Teaching a three-helix minibinder to hold a charged, greasy surface

Some protein surfaces ask two things of a binder at once. This one offers exposed nonpolar side chains, which favor being covered by other nonpolar groups, and among them sit positive and negative charges, which favor partners of opposite sign. A binder that supplies only grease leaves the charges unanswered, and one that supplies only charge leaves the grease exposed. The target is the cell apoptosis-related protein from Vairimorpha, and the binder is a minibinder of 93 residues built from three helices.

Everything reported here, structures and outcomes alike, was computed by a model and not measured in a laboratory.

Target sequence: MSNENKNDEILRQILDDRSYSSFGNLKHLNKDKFLKLQDMILEYYNTEHKRISYCEYLNIINKLEELTYKSEIRFKRKNDMFDLSDIE
Starting binder sequence: SLAEELEEERENERIEARLFLALMELSSLVKAAIAAEKAGGDGSEEVEALERMMKATVEMIKRLLKQLKGDDELFRRFIINNLREILDQYANN

The two are predicted to dock like this:
């Protein structure tokens, strides 16, 4: 029916049960992180051509968290560059 | 005097024109800085130079807003809203 259902079927096949359960929980907690993680897992699979272990899954999550943290720091730096309080 | 009031209105018109041009310049600088960051990374010399030009342009916009005479709330809000929108575009990229 939808591309979301096709991606879910693929991820169930390439992730072990523990990883898939963790990934499914993220869908309801943080949709944006869920989509980013999905893209990273699929890219990793396309590069490695093998089923993803729980250890590899956790490494991908750690990388996502590192990238998220770096993005938040970049946003704060750029946002703090300009002070408009004297005209607002 | 009528002559003084007419000169003040003409000065305001010149300031308003400069504000529009400054917003356009700032938008162009933001787009260039985003592209430069993607090409050479955060903190490159090109990004730093563009950020300095963005800061100078923002300060010019602030000075021009303070030079406007009268109480044109709609125009001031328009400029400030556009300024915030352009800077938000930069921060979110």
């Amino acid at each position: 029916m939808s591309n979301e259902n096709k991606n879910d079927e693929i991820l169930r096949q390439i992730l072990d049960d523990r990883s898939y359960s963790s990934f499914g929980n993220l869908k309801h907690l943080n949709k944006d992180k869920f989509l980013k993680l999905q893209d990273m897992i699929l890219e990793y699979y396309n590069t490695e051509h093998k089923r993803i272990s729980y250890c590899e899954y956790l490494n991908i999550i750690n990388k996502l968290e590192e990238l998220t943290y770096k993005s938040e720091i970049r946003f704060k730096r750029k946002n703090d560059m300009f002070d408009l309080s004297d005209i607002e | 005097s009528l002559a003084e009031e007419l000169e003040e209105e003409r000065e305001n018109e010149r300031i308003e024109a400069r504000l529009f041009l400054a917003l356009m310049e700032l938008s162009s600088l933001v787009k260039a800085a985003i592209a430069a960051e993607k090409a050479g990374g955060d903190g490159s010399e090109e990004v730093e130079a563009l950020e300095r030009m963005m800061k100078a342009t923002v300060e010019m916009i602030k000075r021009l807003l303070k030079q406007l005479k009268g109480d044109d709330e709609l125009f001031r809000r328009f400029i400030i809203n556009n300024l915030r929108e352009i800077l938000d575009q930069y921060a979110n990229n």

In its modelled complex, the starting binder worked mainly against the target's tail. Binder residues Met54 and Val58 on the second helix and Leu87 on the third covered target Phe82. Binder Lys62 paired with target Asp86, and binder Arg84 with target Glu88. Near the other end of the site, binder Glu37 paired with target Lys78, while binder Asp42 and Glu51 both paired with target Arg77. Each mutant below was compared with the running best, which at first was this starting design.

1. The binder bearing tryptophan in place of Met54, phenylalanine in place of Arg84 and threonine in place of Ala91 was predicted to underperform the running best by a wide margin, so the starting design stayed. Met54 had covered target Phe82, Arg84 had formed a salt bridge with target Glu88, and Ala91, near the end of the third helix, had touched target Phe75, Lys78 and Asn79. The model could not settle on a placement for the mutant, so its new contacts are unknown. One likely factor is that phenylalanine has no charge to offer Glu88.

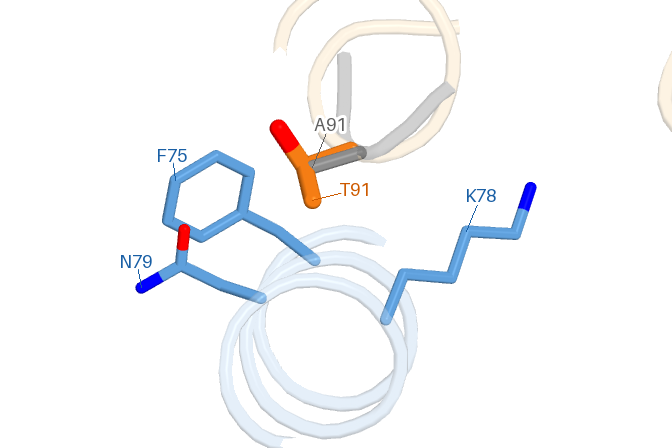
Threonine in place of Ala91, near target residues Phe75, Lys78 and Asn79, with the old side chain in gray, the new one in orange and the target's residues in blue. Dashes in these pictures mark polar contacts in a single prediction; the text counts only contacts that most of the models share.

2. With the running best as the baseline, leucine in place of Lys55 and tryptophan in place of Tyr90 were predicted to keep affinity for the target about level, and neither was carried forward. Lys55, on the second helix, had rested against target Met81; leucine did so too and also reached target Phe82. On the third helix, Tyr90 had lain against target Lys78, and tryptophan kept that contact while adding Phe82. The extra nonpolar contact was probably too modest to matter.

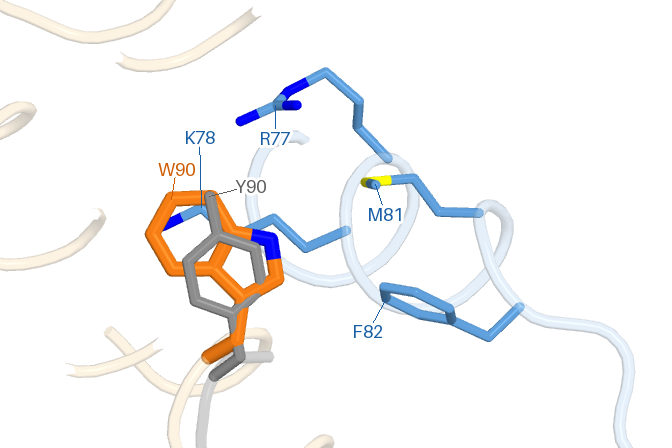
Tryptophan in place of Tyr90, near target residues Arg77, Lys78, Met81 and Phe82.

3. Annotation for the binder: glutamate in place of Arg10, proline in place of Asp42, methionine in place of Lys55 and tryptophan in place of Tyr90 were predicted to make it bind the target no differently. The running best was unchanged. Position 10 had no steady target contact before or after. Proline lost the salt bridge from Asp42, in a loop, to target Arg77. Methionine touched target Met81 and Phe82, and tryptophan stayed on target Lys78, now with a hydrogen bond from its own backbone. The binder also shifted: Glu16 on its first helix gained a salt bridge with target Arg18, while Glu51 lost its own with target Arg77. Gains and losses may simply have offset each other.

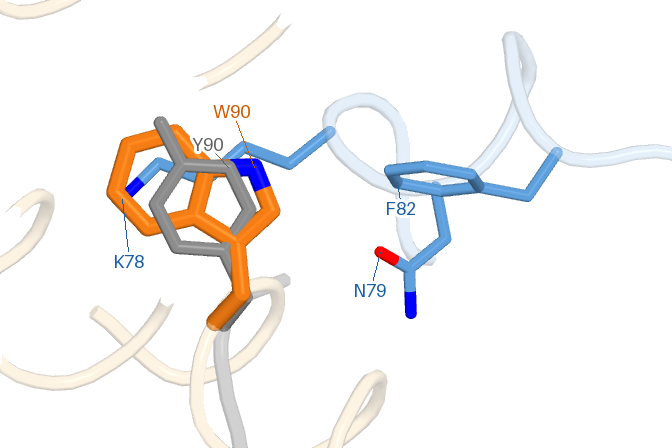
Tryptophan in place of Tyr90, near target residues Lys78, Asn79 and Phe82, with the old binder laid onto the new pose.

4. Glutamate in place of Asp42, glutamine in place of Lys55 and arginine in place of Lys66: probably a neutral change, by the model's estimate, and the running best stood. Glu42 paired with target Arg74 where Asp42 had paired with target Arg77. The side chain of Gln55 formed a hydrogen bond with the backbone of target Met81 and touched Phe82. Arg66 made only slight contact with target Asp86, the former salt-bridge partner of Lys66. Elsewhere, binder Lys62, Leu65 and Ile80 each lost a contact with the target's tail. Keeping a negative charge at position 42 may have helped to balance those losses.

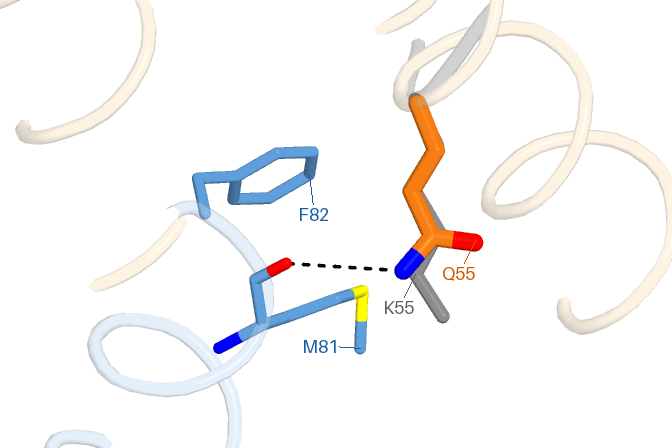
Glutamine in place of Lys55, near target residues Met81 and Phe82.

5. The binder bearing aspartate in place of Glu9, histidine in place of Met24, serine in place of Glu51 and threonine in place of Asn82 was predicted to outperform the running best, and all four replacements were carried forward. Met24, on the first helix, had touched nothing steadily; His24 formed a hydrogen bond with target Asn25 and lay against target His28 and Leu29. Thr82 also met Leu29, and Asp9 came near target Arg18. Ser51 gave up the salt bridge with target Arg77 and most of the contact with Met81. The binder shifted, so that Glu16 paired with Arg18 and Phe20 met target Ser22, while Ala91 and Asn92 left target Phe75. Polar histidine seems suited to the mixed surface around Asn25, but the four replacements were not separated.

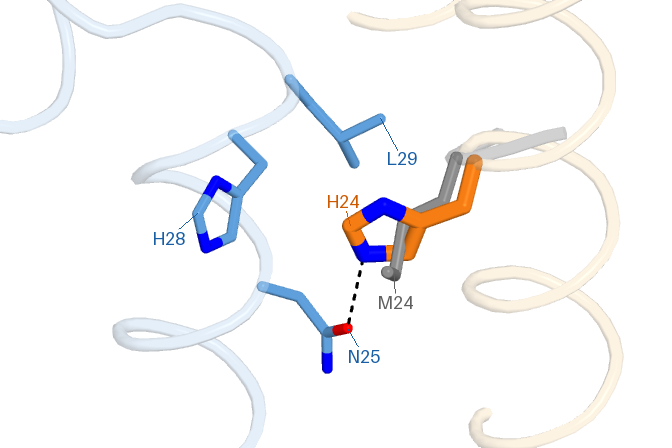
Histidine in place of Met24, near target residues Asn25, His28 and Leu29, with the old binder laid onto the new pose.

6. With the running best as the baseline, glutamate in place of Asp9 and glutamate in place of Ser27 were predicted to lower affinity for the target greatly, and both were dropped. Before the change, Asp9 had lain at the edge of contact with target Arg18, and Ser27, also on the first helix, had lightly touched target His28 and Leu29. No reliable placement emerged for the mutant. The charge that glutamate brings to position 27 is probably unwelcome beside nonpolar Leu29.

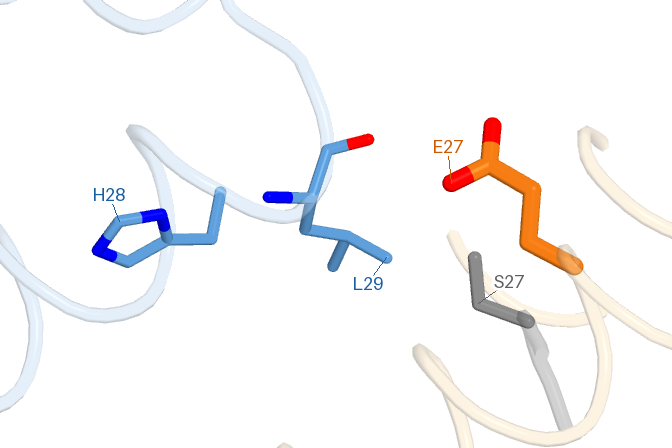
Glutamate in place of Ser27, near target residues His28 and Leu29.

7. Annotation for the binder: tryptophan in place of Phe78 and tyrosine in place of Ile80, Ala91 and Asn92 were predicted to make it bind the target much worse. None was kept. All four positions are on the third helix. Phe78 had filled in against target Leu26 and Ile61, Ile80 against target Ile87, and Ala91 against target Lys78, while Asn92 had only grazed target Arg77. The model was unsure where the mutant would sit. Four larger side chains on one helix may have been too much bulk to fit.

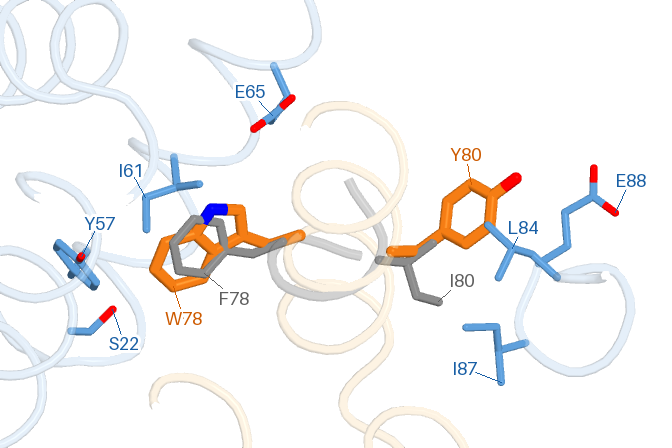
Tryptophan in place of Phe78 and tyrosine in place of Ile80, near target residues Ser22, Tyr57, Ile61, Glu65, Leu84, Ile87 and Glu88.

8. Methionine in place of Leu74, tyrosine in place of Arg84, isoleucine in place of Glu85 and histidine in place of Tyr90: probably a much worse binder, according to the prediction, and the running best held. Leu74 had covered target Leu58, Asn59 and Asn62. Arg84 had paired with target Glu88, despite lying near the like charge of target Lys70. Glu85 had paired with target Lys33 and hydrogen-bonded to target Asn30, and Tyr90 had touched target Lys78 and Met81. With no dependable pose, the new contacts cannot be read. Losing the charges of Arg84 and Glu85 together is a plausible cause.

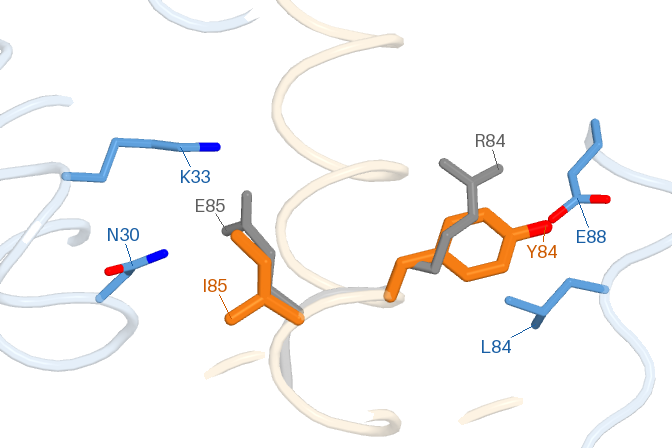
Tyrosine in place of Arg84 and isoleucine in place of Glu85, near target residues Asn30, Lys33, Leu84 and Glu88, with the mutant laid onto the earlier design's pose.

9. The binder bearing glutamine in place of Glu13, asparagine in place of Ser27 and tryptophan in place of Tyr90 was predicted to outperform the running best, and all three replacements were carried forward. Gln13 stayed against target Arg18, as Glu13 had. The side chain of Asn27 formed a hydrogen bond with the backbone of target His28 and rested on target Leu29, where serine had made little contact. Trp90 kept its contact with target Lys78 but left Met81. Asp9 gained a salt bridge with Arg18, and Ala91 lost Lys78. Asparagine, larger than serine yet uncharged, may suit position 27; still, the three replacements came together, and Trp90 had brought no predicted gain in two earlier combinations.

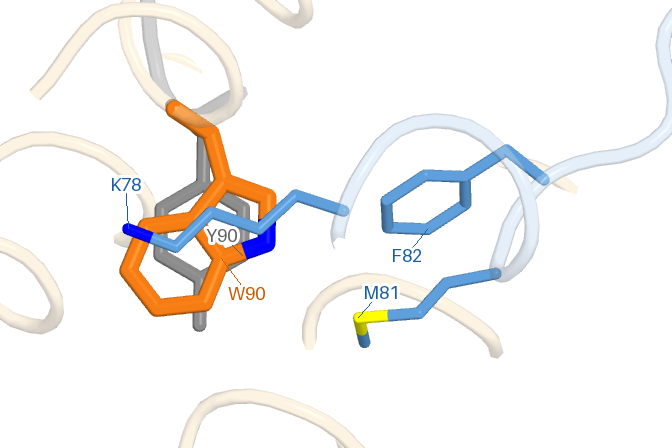
Tryptophan in place of Tyr90, near target residues Lys78, Met81 and Phe82.

10. With the running best as the baseline, arginine in place of Leu23, leucine in place of Lys62, phenylalanine in place of Arg77 and histidine in place of Asp88 were predicted to lower affinity for the target severely, and all were rejected. Leu23 had covered target Leu29. Lys62 had paired with target Asp86, hydrogen-bonded to the backbone of target Asp83 and lain against Leu84 and Ile87. Binder Arg77 had hydrogen-bonded to target Asn62, and Asp88 had paired with target Arg74. The mutant's position was left unresolved. Leucine's lack of charge opposite Asp86 probably contributed.

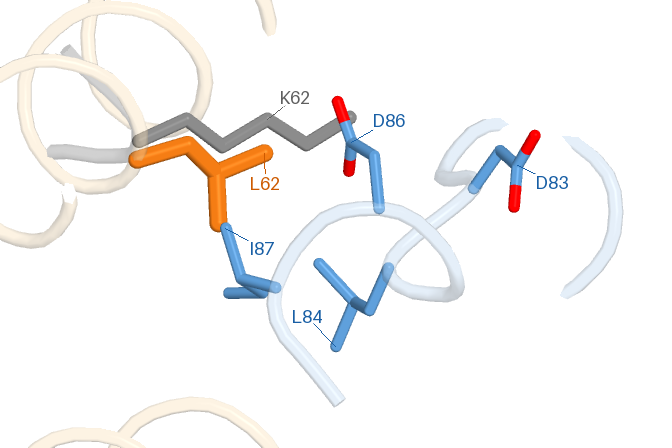
Leucine in place of Lys62, near target residues Asp83, Leu84, Asp86 and Ile87, with the mutant laid onto the earlier design's pose.

11. Annotation for the binder: asparagine in place of Asp9, methionine in place of Arg84 and methionine in place of Ala91 were predicted to make it bind the target worse. The running best remained. Asn9 kept only a trace of contact with target Arg18, losing the salt bridge. Met84 turned to target Leu84 and gave up Glu88. Met91, like Ala91 before it, made only faint contact, now with target Arg77 and Asn79. Binder Lys62 and Leu65 also lost contacts with the target's tail. The nonpolar contact of Met84 probably did not repay the lost charge pairing with Glu88.

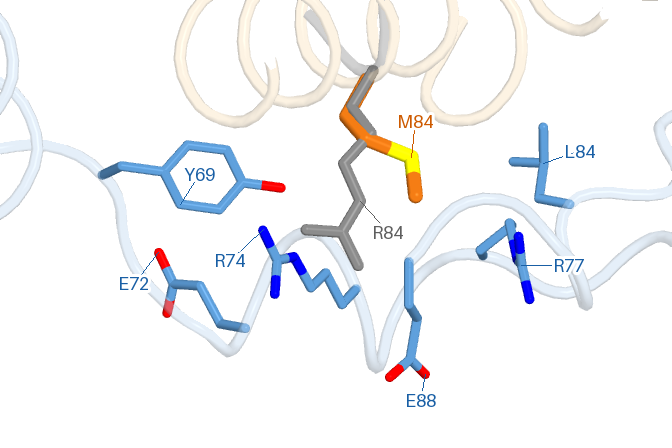
Methionine in place of Arg84, near target residues Tyr69, Glu72, Arg74, Arg77, Leu84 and Glu88.

12. Phenylalanine in place of Asp42 and phenylalanine in place of Leu87: probably a worse binder, the model indicated, and neither was retained. Phe42 made no steady contact, so the salt bridge from Asp42 to target Arg77 was gone. Phe87 still covered target Phe82, as Leu87 had. Ile80 regained target Glu88, but Asp9 lost target Arg18 and Lys62 lost target Leu84. The contacts do not settle the cause, since proline at position 42 had lost the same salt bridge in a mutant that held level.

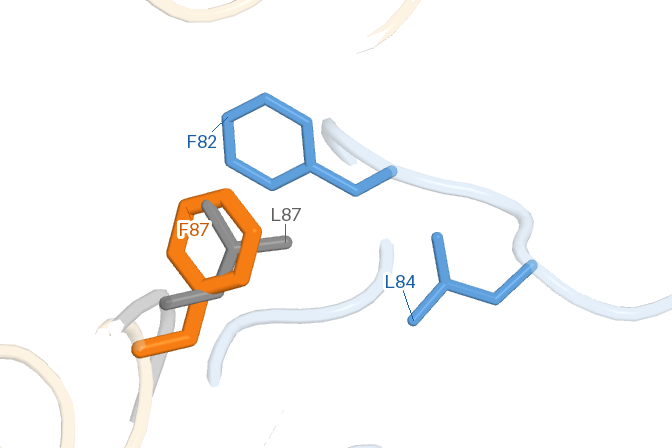
Phenylalanine in place of Leu87, near target residues Phe82 and Leu84.

13. The binder bearing methionine in place of Glu16, asparagine in place of His24, glutamine in place of Arg77 and glutamine in place of Glu85 was predicted to underperform the running best by a large amount, and it was set aside. Glu16 had paired with target Arg18 and hydrogen-bonded to target Tyr54. His24 had met target Asn25, His28 and Leu29, binder Arg77 had met target Asn62, and Glu85 had met target Asn30 and Lys33. After a shift in the pose, all four positions were left without steady target contact. Removing the negative charges at 16 and 85 probably weakened the hold on Arg18 and Lys33.

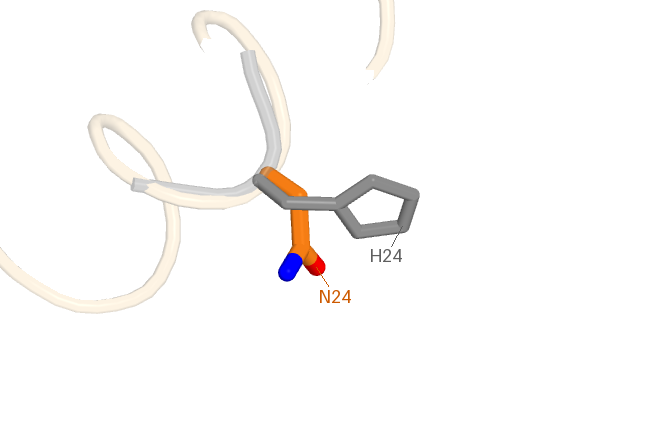
Asparagine in place of His24, with the old binder laid onto the new pose and no target residue close enough to be drawn.

14. With the running best as the baseline, tyrosine in place of Glu16, methionine in place of Phe78 and isoleucine in place of Leu87 were predicted to lower affinity for the target markedly, and the running best was kept. Glu16 had served target Arg18 and Tyr54, Phe78 had covered target Leu26 and Ile61, and Leu87 had covered target Phe82. The model found no trustworthy arrangement for the mutant. Tyrosine's lack of a negative charge for Arg18 is one probable factor.

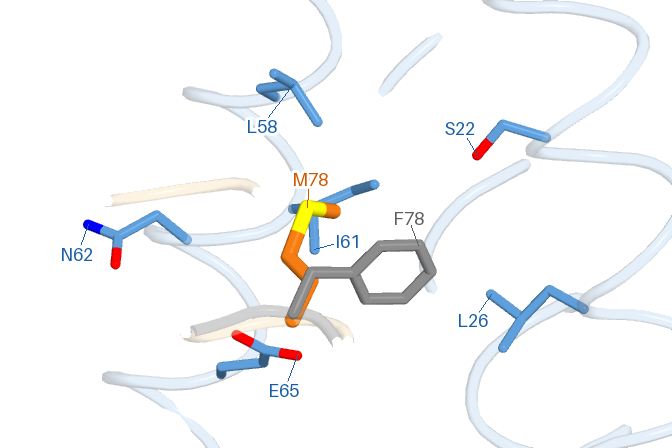
Methionine in place of Phe78, near target residues Ser22, Leu26, Leu58, Ile61, Asn62 and Glu65, with the mutant laid onto the earlier design's pose.

15. Annotation for the binder: arginine in place of Lys62 and valine in place of Phe78 were predicted to make it bind the target worse. Both were discarded. Arg62 kept the salt bridge with target Asp86 and the contact with Ile87, but lost the hydrogen bond to the backbone of Asp83 and the contact with Leu84. Val78 still met target Ile61 but no longer Leu26. Nearby, binder Arg77 lost its hydrogen bond to target Asn62. Valine is smaller than phenylalanine, and probably covers too little of this nonpolar patch.

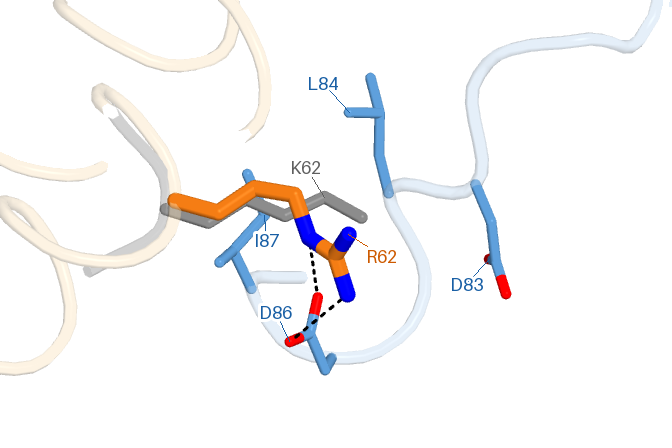
Arginine in place of Lys62, near target residues Asp83, Leu84, Asp86 and Ile87.

16. Glutamate in place of Ser51 and isoleucine in place of Leu83: probably a better binder, by prediction, and both replacements were carried forward. The first restored the residue that the starting design had at position 51. Glu51 now lay against target Met81, which Ser51 had scarcely reached, and Ile83 covered target Leu84 as Leu83 had. Ile80 regained target Glu88. Against this, Asp9 lost its salt bridge with target Arg18, Thr82 lost target Leu29, and Trp90 lost its backbone hydrogen bond to target Lys78. Glutamate's longer side chain may explain the fuller contact with Met81, though the two replacements were not tested apart.

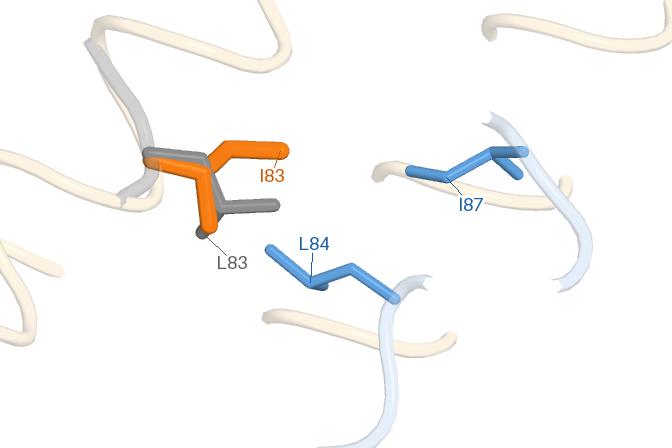
Isoleucine in place of Leu83, near target residues Leu84 and Ile87.

This last mutant was the overall best, and it was predicted to bind far better than the starting design. It differs from the start by Asp9, Gln13, His24, Asn27, Thr82, Ile83 and Trp90.

Final binder sequence: SLAEELEEDRENQRIEARLFLALHELNSLVKAAIAAEKAGGDGSEEVEALERMMKATVEMIKRLLKQLKGDDELFRRFIINTIREILDQWANN

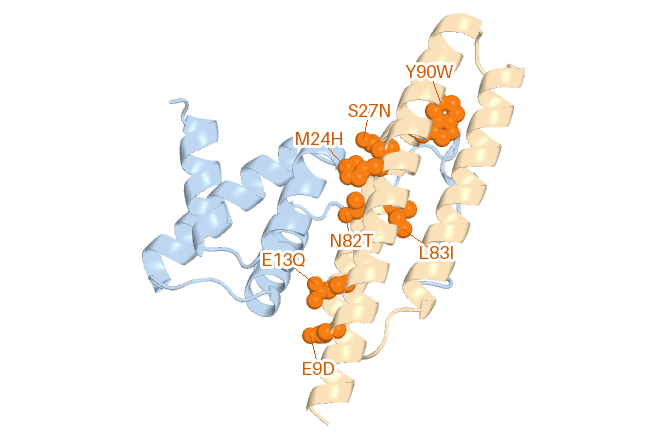
The whole final complex, with the target in pale blue, the binder in pale orange, and the side chains that differ from the start as orange spheres.

What this target wants from a binder, as far as the predictions show, is nonpolar cover with well-placed charges around it. On the first helix they favor glutamate at 16 for target Arg18, and nonpolar Phe20 and Leu23 near target Leu29. His24 and Asn27 add contact beside Asn25 and Leu29; glutamate at 27 appeared only in a mutant that fell far behind.

On the second helix, Met54 and Val58 cover target Phe82 and Leu65 covers Ile87. Lysine is favored at 62, where it serves Asp86 and the backbone of Asp83. Position 55 looks tolerant, since leucine, methionine and glutamine all appeared in mutants that held level.

On the third helix, Phe78 fills the patch at target Leu26 and Ile61, and mutants with tryptophan, methionine or valine there all lost ground. The predictions also favor Arg84 for target Glu88, Glu85 for Lys33 and Asn30, and Arg77 for Asn62. Every mutant that replaced one of these three was predicted to be worse. Tryptophan at 90 is acceptable, but its own benefit is unproven.

The main things to avoid are uncharged side chains where the target presents a charge, and poorly sized ones at position 78. Because nearly every mutant combined several replacements, these are preferences to test one at a time, not settled rules.